# Mutations in a minibinder against a deazaflavin-dependent oxidoreductase

The target was a nitroreductase family deazaflavin-dependent oxidoreductase.

Target sequence: MSDFNDWNSKIIDEFRAKGGKGLAQFGDALLLLHHTGARSGVERVSPLAYFDDGDRLVIVASKGGAPQNPDWFYNLKAHPDTKIEVGTETRAVRAAEIAGDDYEQTWARVTAAMPGFADYQTKTTRRIPLVALHGVE

Starting minibinder sequence: SEYEELKDEERLLLEFGYKLKDIYAALKDKMSPQLRRELRQMIRRVRQEYERARARRLAYAAQ

Co-folded model of the target and the binder:
Amino acid sequence: MSDFNDWNSKIIDEFRAKGGKGLAQFGDALLLLHHTGARSGVERVSPLAYFDDGDRLVIVASKGGAPQNPDWFYNLKAHPDTKIEVGTETRAVRAAEIAGDDYEQTWARVTAAMPGFADYQTKTTRRIPLVALHGVE
Amino acid sequence: SEYEELKDEERLLLEFGYKLKDIYAALKDKMSPQLRRELRQMIRRVRQEYERARARRLAYAAQ
Repeated sequence: MSDFNDWNSKIIDEFRAKGGKGLAQFGDALLLLHHTGARSGVERVSPLAYFDDGDRLVIVASKGGAPQNPDWFYNLKAHPDTKIEVGTETRAVRAAEIAGDDYEQTWARVTAAMPGFADYQTKTTRRIPLVALHGVE
Repeated sequence: SEYEELKDEERLLLEFGYKLKDIYAALKDKMSPQLRRELRQMIRRVRQEYERARARRLAYAAQ
């Protein structure tokens, strides 16, 4: 069993045990994204930083500035109705890529709060996608 | 197949490494120095595991 599997599981376990405050120094900055493999159908859970944009949450498909988008971006395109864990809540959401003028304005807000993503944008020619998570009843 | 299993392991390690880098980039200024060091160390370990998994896949393919 590799150390990285233990660390990922510990983040998820700590998140759930501490009411969404895993790695306590982050406060409310992480969510757990549930996503389904676009080709495999395998369900996955990924801890992601997010930006609270009022009536929606935003996640950033930066993949460390790599030339390709992360798998969860394509998984959410294939299966946009999913759930997230945020705080102590499991919330049904619909994912939608942010586009147009909304992208420009949202990117400005996101990078003001999390400047590291601006650094990643300098490392790639792809425009790093932003994905909105809209709550559903 | 054994080759497909090796490919899957390599891919999962690469994806995990990028996930850790994104968390670090988003939150590093809010981390304690100790947590920053631990996360950077884990990112390095995952990169090393990725390199080993890639080498195993390439060696298998060369047989």

All structures and effects on binding described here were predicted by computation, and none was measured.

1. The mutation p.Ala26Ile, in the binder's first helix, appeared to have no effect on predicted binding. It replaced a methyl group with a larger, branched hydrophobic side chain, but neither version could be placed reliably on the target, so no contacts explained the result. The starting design remained the template, the best design so far and the basis for the next mutation.

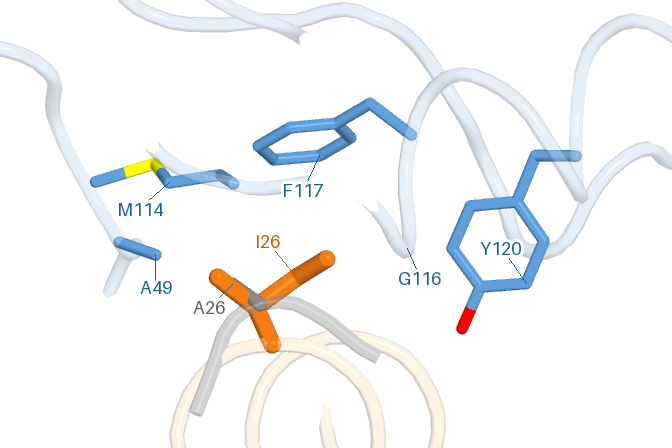
Close-up of p.Ala26Ile, with the old side chain in gray, the new one in orange, and target residues including Met114, Phe117 and Tyr120 in blue. Each close-up shows one of several predicted models, with close polar atoms joined by dashes; the text counts only contacts that most of the models share.

2. Carrying p.Asp22Leu in its first helix, the binder was predicted to bind worse than the template. Losing the carboxylate may have removed a useful polar group, although the binder's position was too uncertain, before and after, to identify a partner. Asp22 was retained.

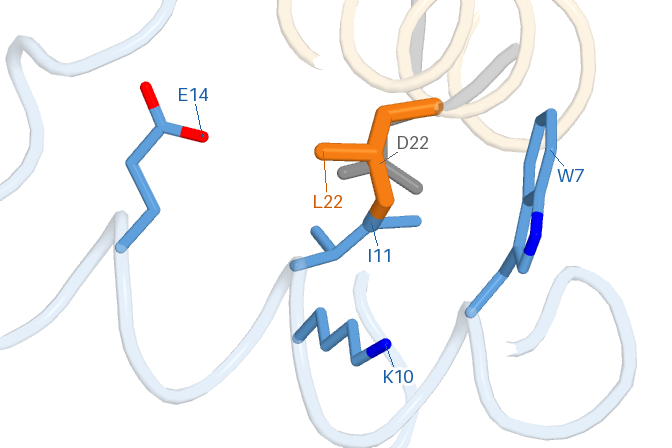
The p.Asp22Leu site with target Trp7, Lys10, Ile11 and Glu14, the old binder superimposed on the new pose.

3. According to the model, p.Phe16Tyr left binding about where it had been. The mutation added a hydroxyl to an aromatic ring on the first helix. With the docking still unresolved, this said little about the ring's surroundings, and the template stayed the same.

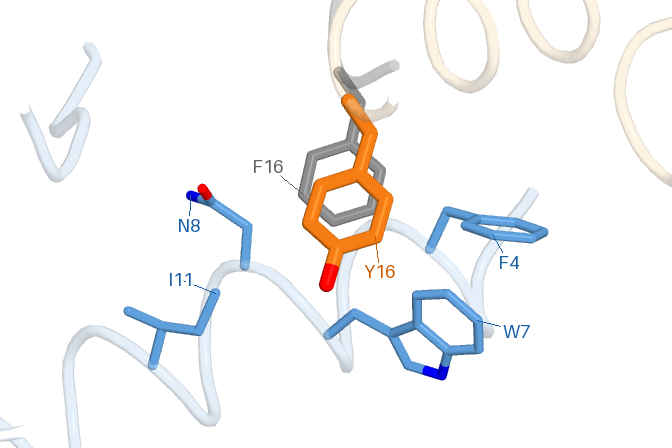
View of p.Phe16Tyr with target Phe4, Trp7, Asn8 and Ile11.

4. Predicted binding after p.Phe16Pro was on par with that of the template. Proline removed the aromatic ring and would ordinarily strain a helix. Neither design had a dependable binding geometry, however, so the tie was weak evidence that the position was tolerant. The mutation was not kept.

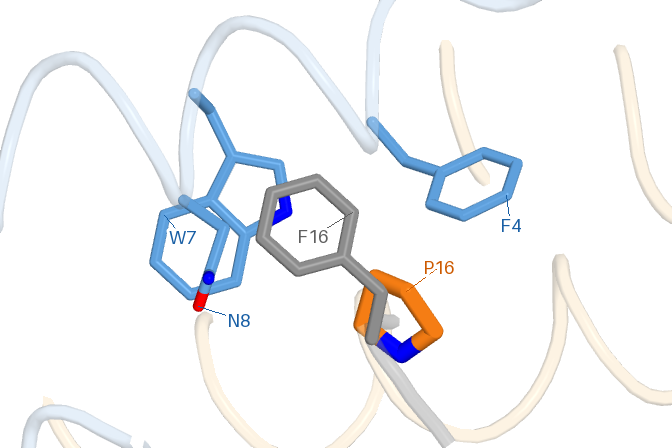
View of p.Phe16Pro with target Phe4, Trp7 and Asn8.

5. Under p.Met31Leu, computed binding was essentially unaffected. One hydrophobic side chain replaced another in the loop between the binder's helices, and the model still could not settle where the binder sat. The starting design continued as the template.

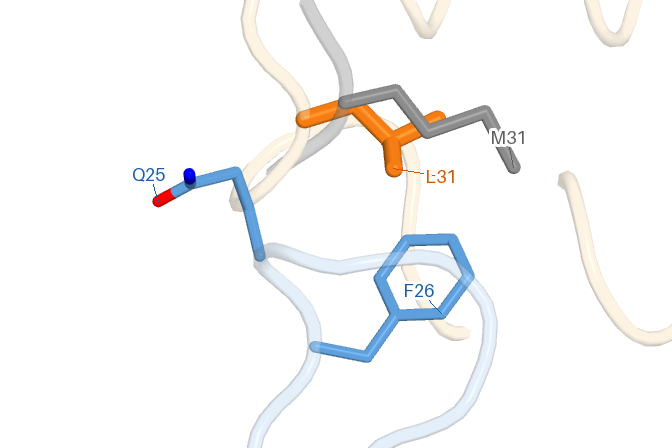
The p.Met31Leu site with target Gln25 and Phe26.

6. The first-helix mutation p.Lys19Arg appeared to improve predicted binding greatly. The previously uncertain complex became well defined: binder Arg19 lay against the target strand at Ser46, Pro47 and Leu48, and hydrogen-bonded to target Asn8 and the backbone of Pro47. Lysine and arginine are both positive, so the gain probably came from arginine's longer reach and flat guanidinium group, which can pack against a surface while donating hydrogen bonds. This design became the template.

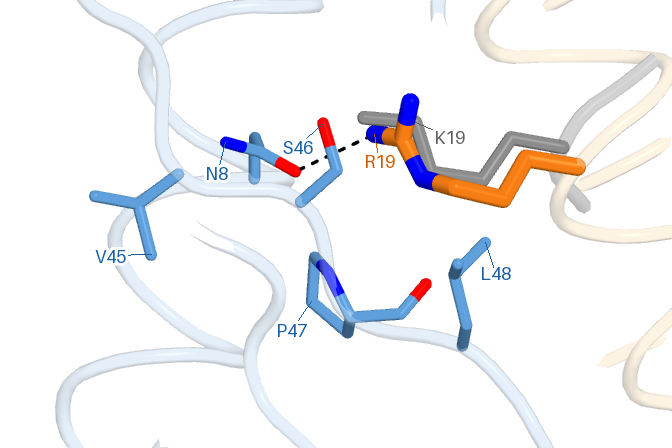
Close-up of p.Lys19Arg with target Asn8, Ser46, Pro47 and Leu48.

7. With p.Glu49Asp in its second helix, the binder was expected to bind better than the template. Binder Glu49 had sat near the like charge of target Asp3. The shorter Asp49 did too, but it also packed against that residue and hydrogen-bonded to target Trp7. Elsewhere, binder Glu9 gained hydrogen bonds to target Ser2 and the Asp3 backbone while nearing the Asp3 charge, and binder Leu27 lost contact with target Leu30 and Ala49. A closer fit around the target's amino terminus plausibly outweighed the repulsion. The mutation was carried forward.

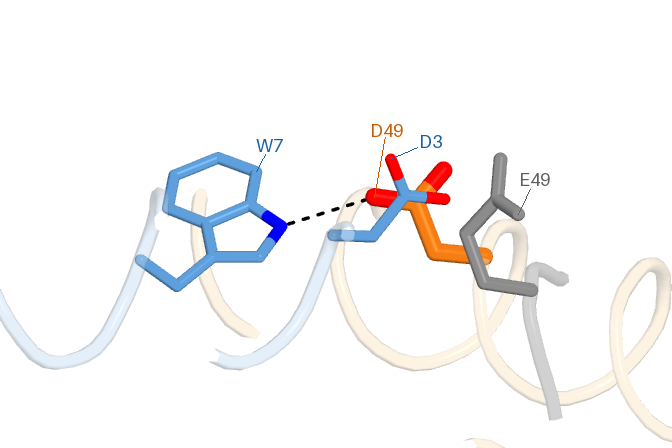
Close-up of p.Glu49Asp with target Asp3 and Trp7.

8. The model indicated that p.Ile23Trp left the interface about as strong as before. On the binder's first helix, Ile23 had touched target Leu23 and Leu30. Tryptophan reached target Ile11, Phe26, Leu30 and Pro47 and hydrogen-bonded to the Pro47 backbone. Binder Arg19 also gained a hydrogen bond to target Ser46, and binder Leu35 met target Gln25. The contacts did not explain why these additions brought no benefit, and the template kept Ile23.

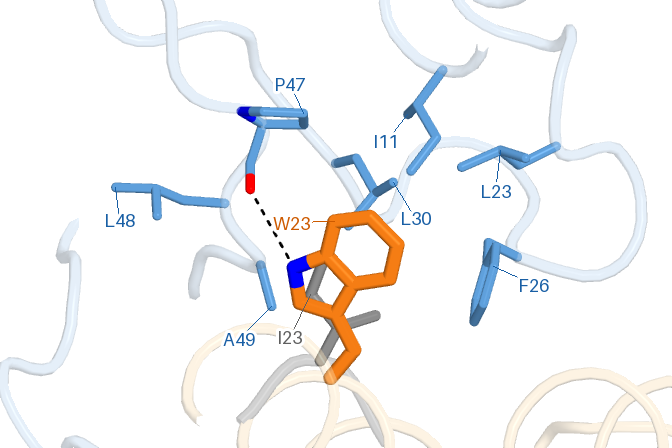
The p.Ile23Trp site with target Ile11, Leu23, Phe26, Leu30 and Pro47.

9. After p.Glu9Asp, modelled binding matched that of the template. Glu9, on the binder's first helix, had packed against target Ser2 and hydrogen-bonded to it and to the backbone of Asp3 and Phe4. The shorter aspartate only grazed Ser2, but it also escaped the negative charge of Asp3, so loss and relief may have cancelled. Glu9 stayed.

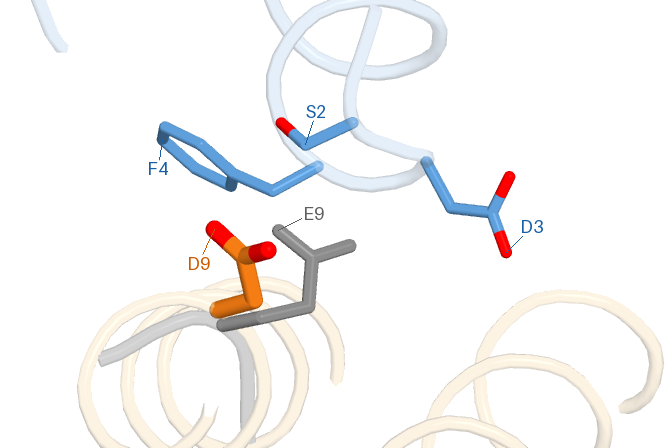
View of p.Glu9Asp with target Ser2, Asp3 and Phe4.

10. Under p.Leu35Ala, in the second helix, predicted binding was better. Binder Leu35 had rested on target Phe26, whereas alanine merely brushed Gln25. Its neighbours adjusted: binder Leu39 took up packing against target Phe26, and binder Met31 shifted from Phe26 to Gln25. Removing bulk may have let this end of the binder settle more comfortably against the target. The mutation joined p.Lys19Arg and p.Glu49Asp in the template.

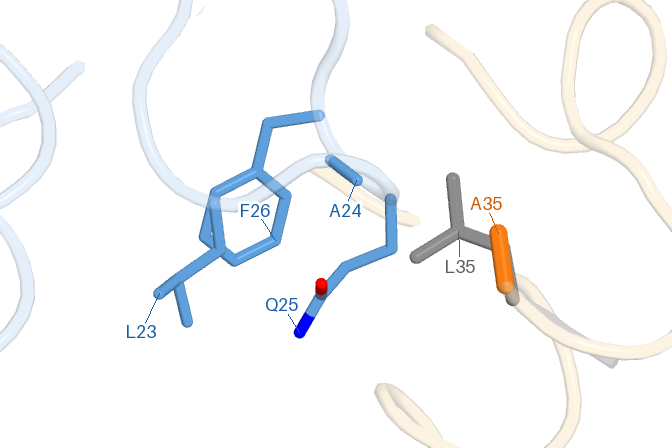
Close-up of p.Leu35Ala with target Leu23, Ala24, Gln25 and Phe26.

11. The mutation p.Leu13Val appeared to impair modelled binding. From the binder's first helix, Leu13 had reached target Asp3 and Phe4, but valine reached only Phe4. Binder Glu9 also lost its hydrogen bonds to the backbone of those residues. Valine is shorter and less suited to helices, and either property could have loosened this patch. The template was unchanged.

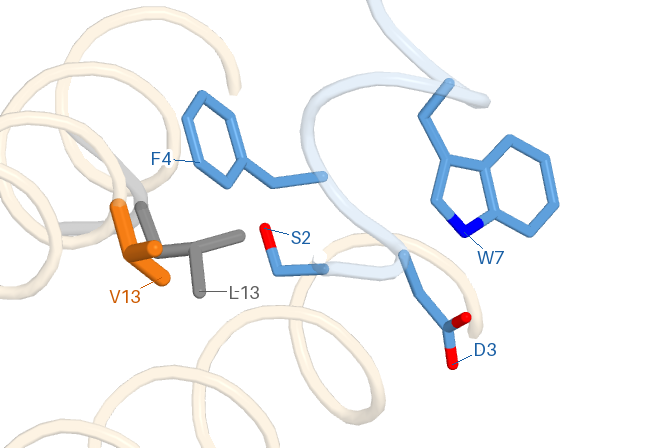
The p.Leu13Val site with target Ser2, Asp3, Phe4 and Trp7.

12. Carrying p.Phe16Arg, the binder was predicted to bind far worse than the template. Binder Phe16 had nestled against Phe4, Trp7, Asn8 and Ile11, a largely hydrophobic face of a target helix. Arginine kept only Trp7 and Asn8, and binder Glu9 lost its hold on target Ser2 and the Asp3 backbone. New hydrogen bonds from binder Arg19 to target Asn8 and from binder Glu38 to target Gln25 did not compensate. A flexible, charged chain probably suited this face poorly, and Phe16 was kept.

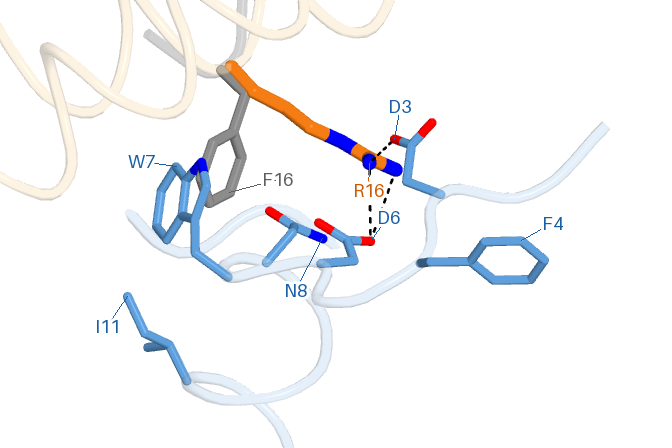
Close-up of p.Phe16Arg with target Phe4, Trp7, Asn8 and Ile11.

13. In the model, p.Glu15Leu weakened the interface. Glu15, on the binder's first helix, had formed a salt bridge with target Lys63 and a hydrogen bond to the backbone of target Asp71, despite that residue's like charge. Leucine preserved only the packing against Asp71. Although binder Arg19 regained its hydrogen bond to target Asn8, the site seemed to need a polar group, and the mutation was dropped.

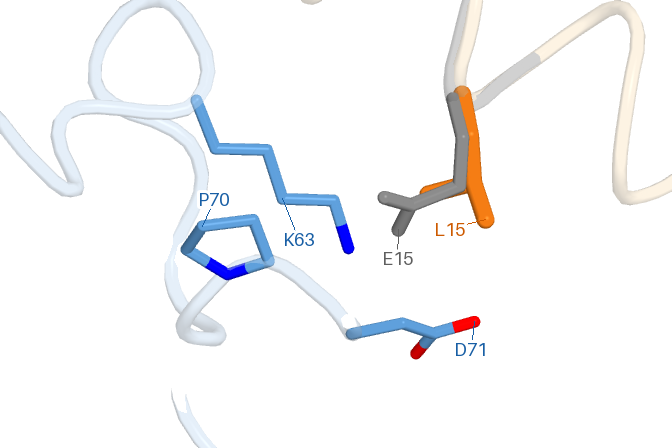
View of p.Glu15Leu with target Lys63, Pro70 and Asp71.

14. Computed binding after p.Glu15Asn was level with that of the template. Asparagine gave up the salt bridge to target Lys63 but hydrogen-bonded to target Asp71 without bringing a negative charge beside it. Set against the leucine result, this suggested that hydrogen bonding here mattered more than carrying a charge. The template retained Glu15.

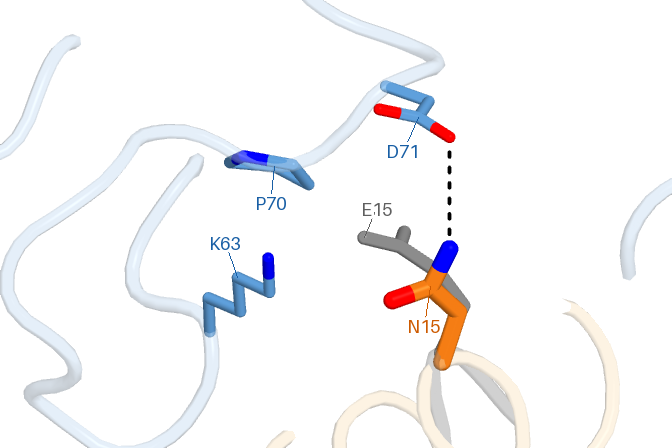
View of p.Glu15Asn with target Lys63, Pro70 and Asp71.

15. Under p.Phe16Glu, binding was predicted to be worse. Glutamate made only glancing contact with target Phe4, Trp7 and Asn8 and none with Ile11, while binder Glu9 again lost its hydrogen bonds to target Ser2 and the Asp3 backbone. Both charges had now fared poorly here, pointing to lost hydrophobic packing as a likely shared cause. The mutation was set aside.

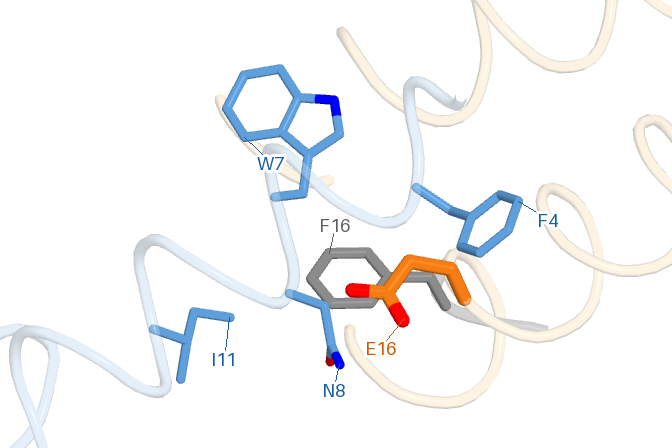
The p.Phe16Glu site with target Phe4, Trp7, Asn8 and Ile11.

16. The mutation p.Phe16Trp appeared to impair predicted binding severely. The larger ring still touched target Phe4 and Asn8, but it exchanged Trp7 and Ile11 for Asp6. Binder Glu9 came to rest against target Phe4 and lost hydrogen bonds to Ser2 and the Asp3 backbone. Aromatic character alone seemed insufficient, perhaps because the indole was too large to sit where the phenyl ring had. Phe16 remained in the template.

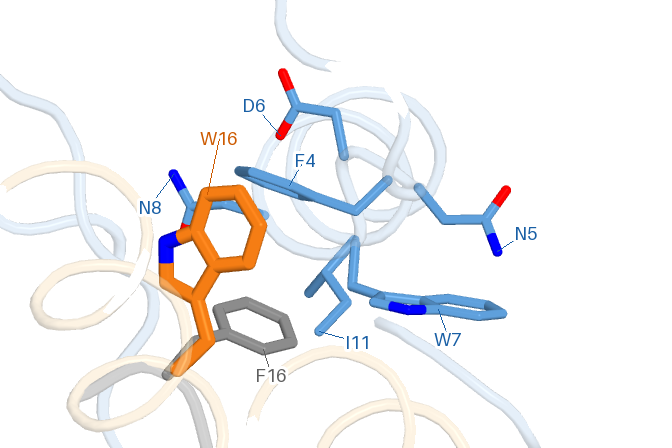
Close-up of p.Phe16Trp with target Phe4, Asp6, Trp7, Asn8 and Ile11.

17. With p.Glu15Tyr, the binder was expected to bind much worse than the template. Tyrosine leaned on target Lys63 but replaced neither the salt bridge nor the hydrogen bond to the Asp71 backbone. Binder Arg11 also lost its salt bridge to target Asp71, and binder Glu9 its bonds to the backbone of target Asp3 and Phe4. The bulky ring may have disturbed neighbouring parts of the interface, and it was not adopted.

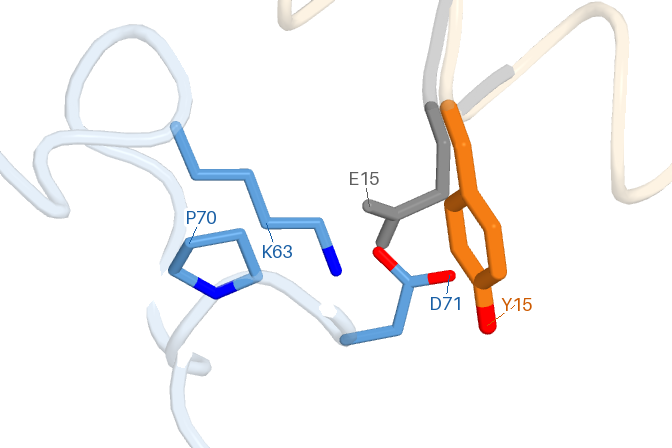
View of p.Glu15Tyr with target Lys63, Pro70 and Asp71.

18. The model indicated that p.Leu12Trp weakened the interface sharply. Leu12, on the binder's first helix, had touched both target Phe4 and Arg44. Tryptophan left Arg44 and lay against Phe4, Asn5 and Asn8, while binder Glu9 lost hydrogen bonds to target Ser2 and the Asp3 backbone. Excess bulk was a plausible cause. The bond from binder Arg19 to target Asn8 reappeared, as in several other weaker designs, so it was no sign of improvement by itself. Leu12 was retained.

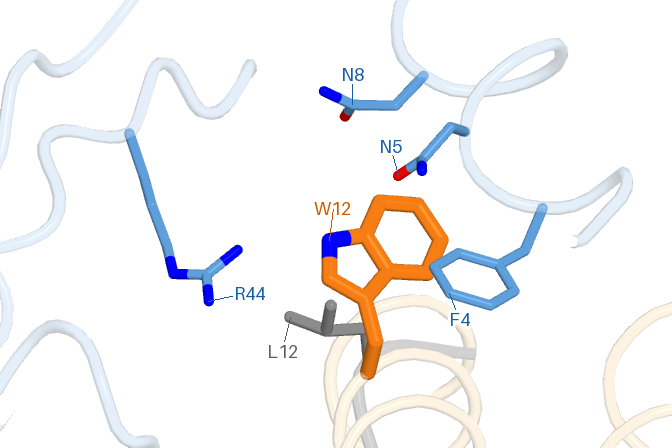
Close-up of p.Leu12Trp with target Phe4, Asn5, Asn8 and Arg44.

The best of the series was design 10, which combined p.Lys19Arg, p.Leu35Ala and p.Glu49Asp. Its interface was modelled with confidence, and its predicted binding was far better than that of the starting design.

Final sequence: SEYEELKDEERLLLEFGYRLKDIYAALKDKMSPQARRELRQMIRRVRQDYERARARRLAYAAQ

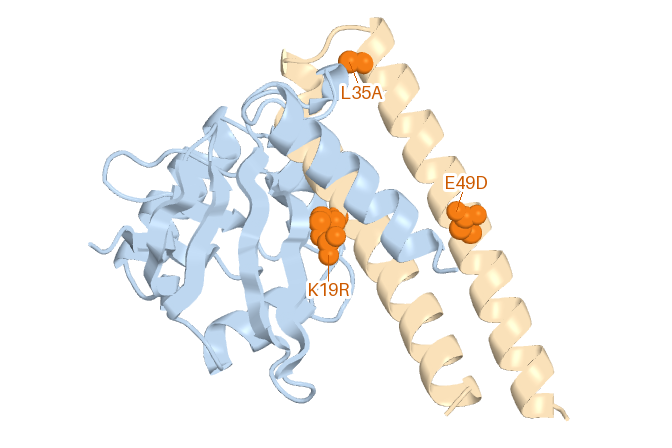
The whole final complex, with the target in pale blue, the binder in pale orange and the side chains that differ from the start as orange spheres.

The predictions favored a binder whose first helix carried most of the interface, with arginine at position 19 against the target strand from Ser46 to Leu48. Against the target's amino-terminal helix, they favored hydrophobic side chains of a particular size: leucine at binder positions 12 and 13 and phenylalanine at 16. Position 15 did best with a modest hydrogen-bonding group, glutamate or asparagine, beside target Asp71. Aspartate was preferred to leucine at 22, and in the final complex it hydrogen-bonded to target Ser62 and the backbone of Lys63 and Gly64.

On the binder's second helix, the predictions favored a short acid at 49, near target Trp7, and a small side chain at 35, with Leu39 covering target Phe26. Binder Met42, Arg45 and Val46 also lay against target Trp7, though they were never varied. The changes to avoid, by these predictions, were charge or a larger ring at 16, tryptophan at 12, valine at 13, leucine or tyrosine at 15, and leucine at 22.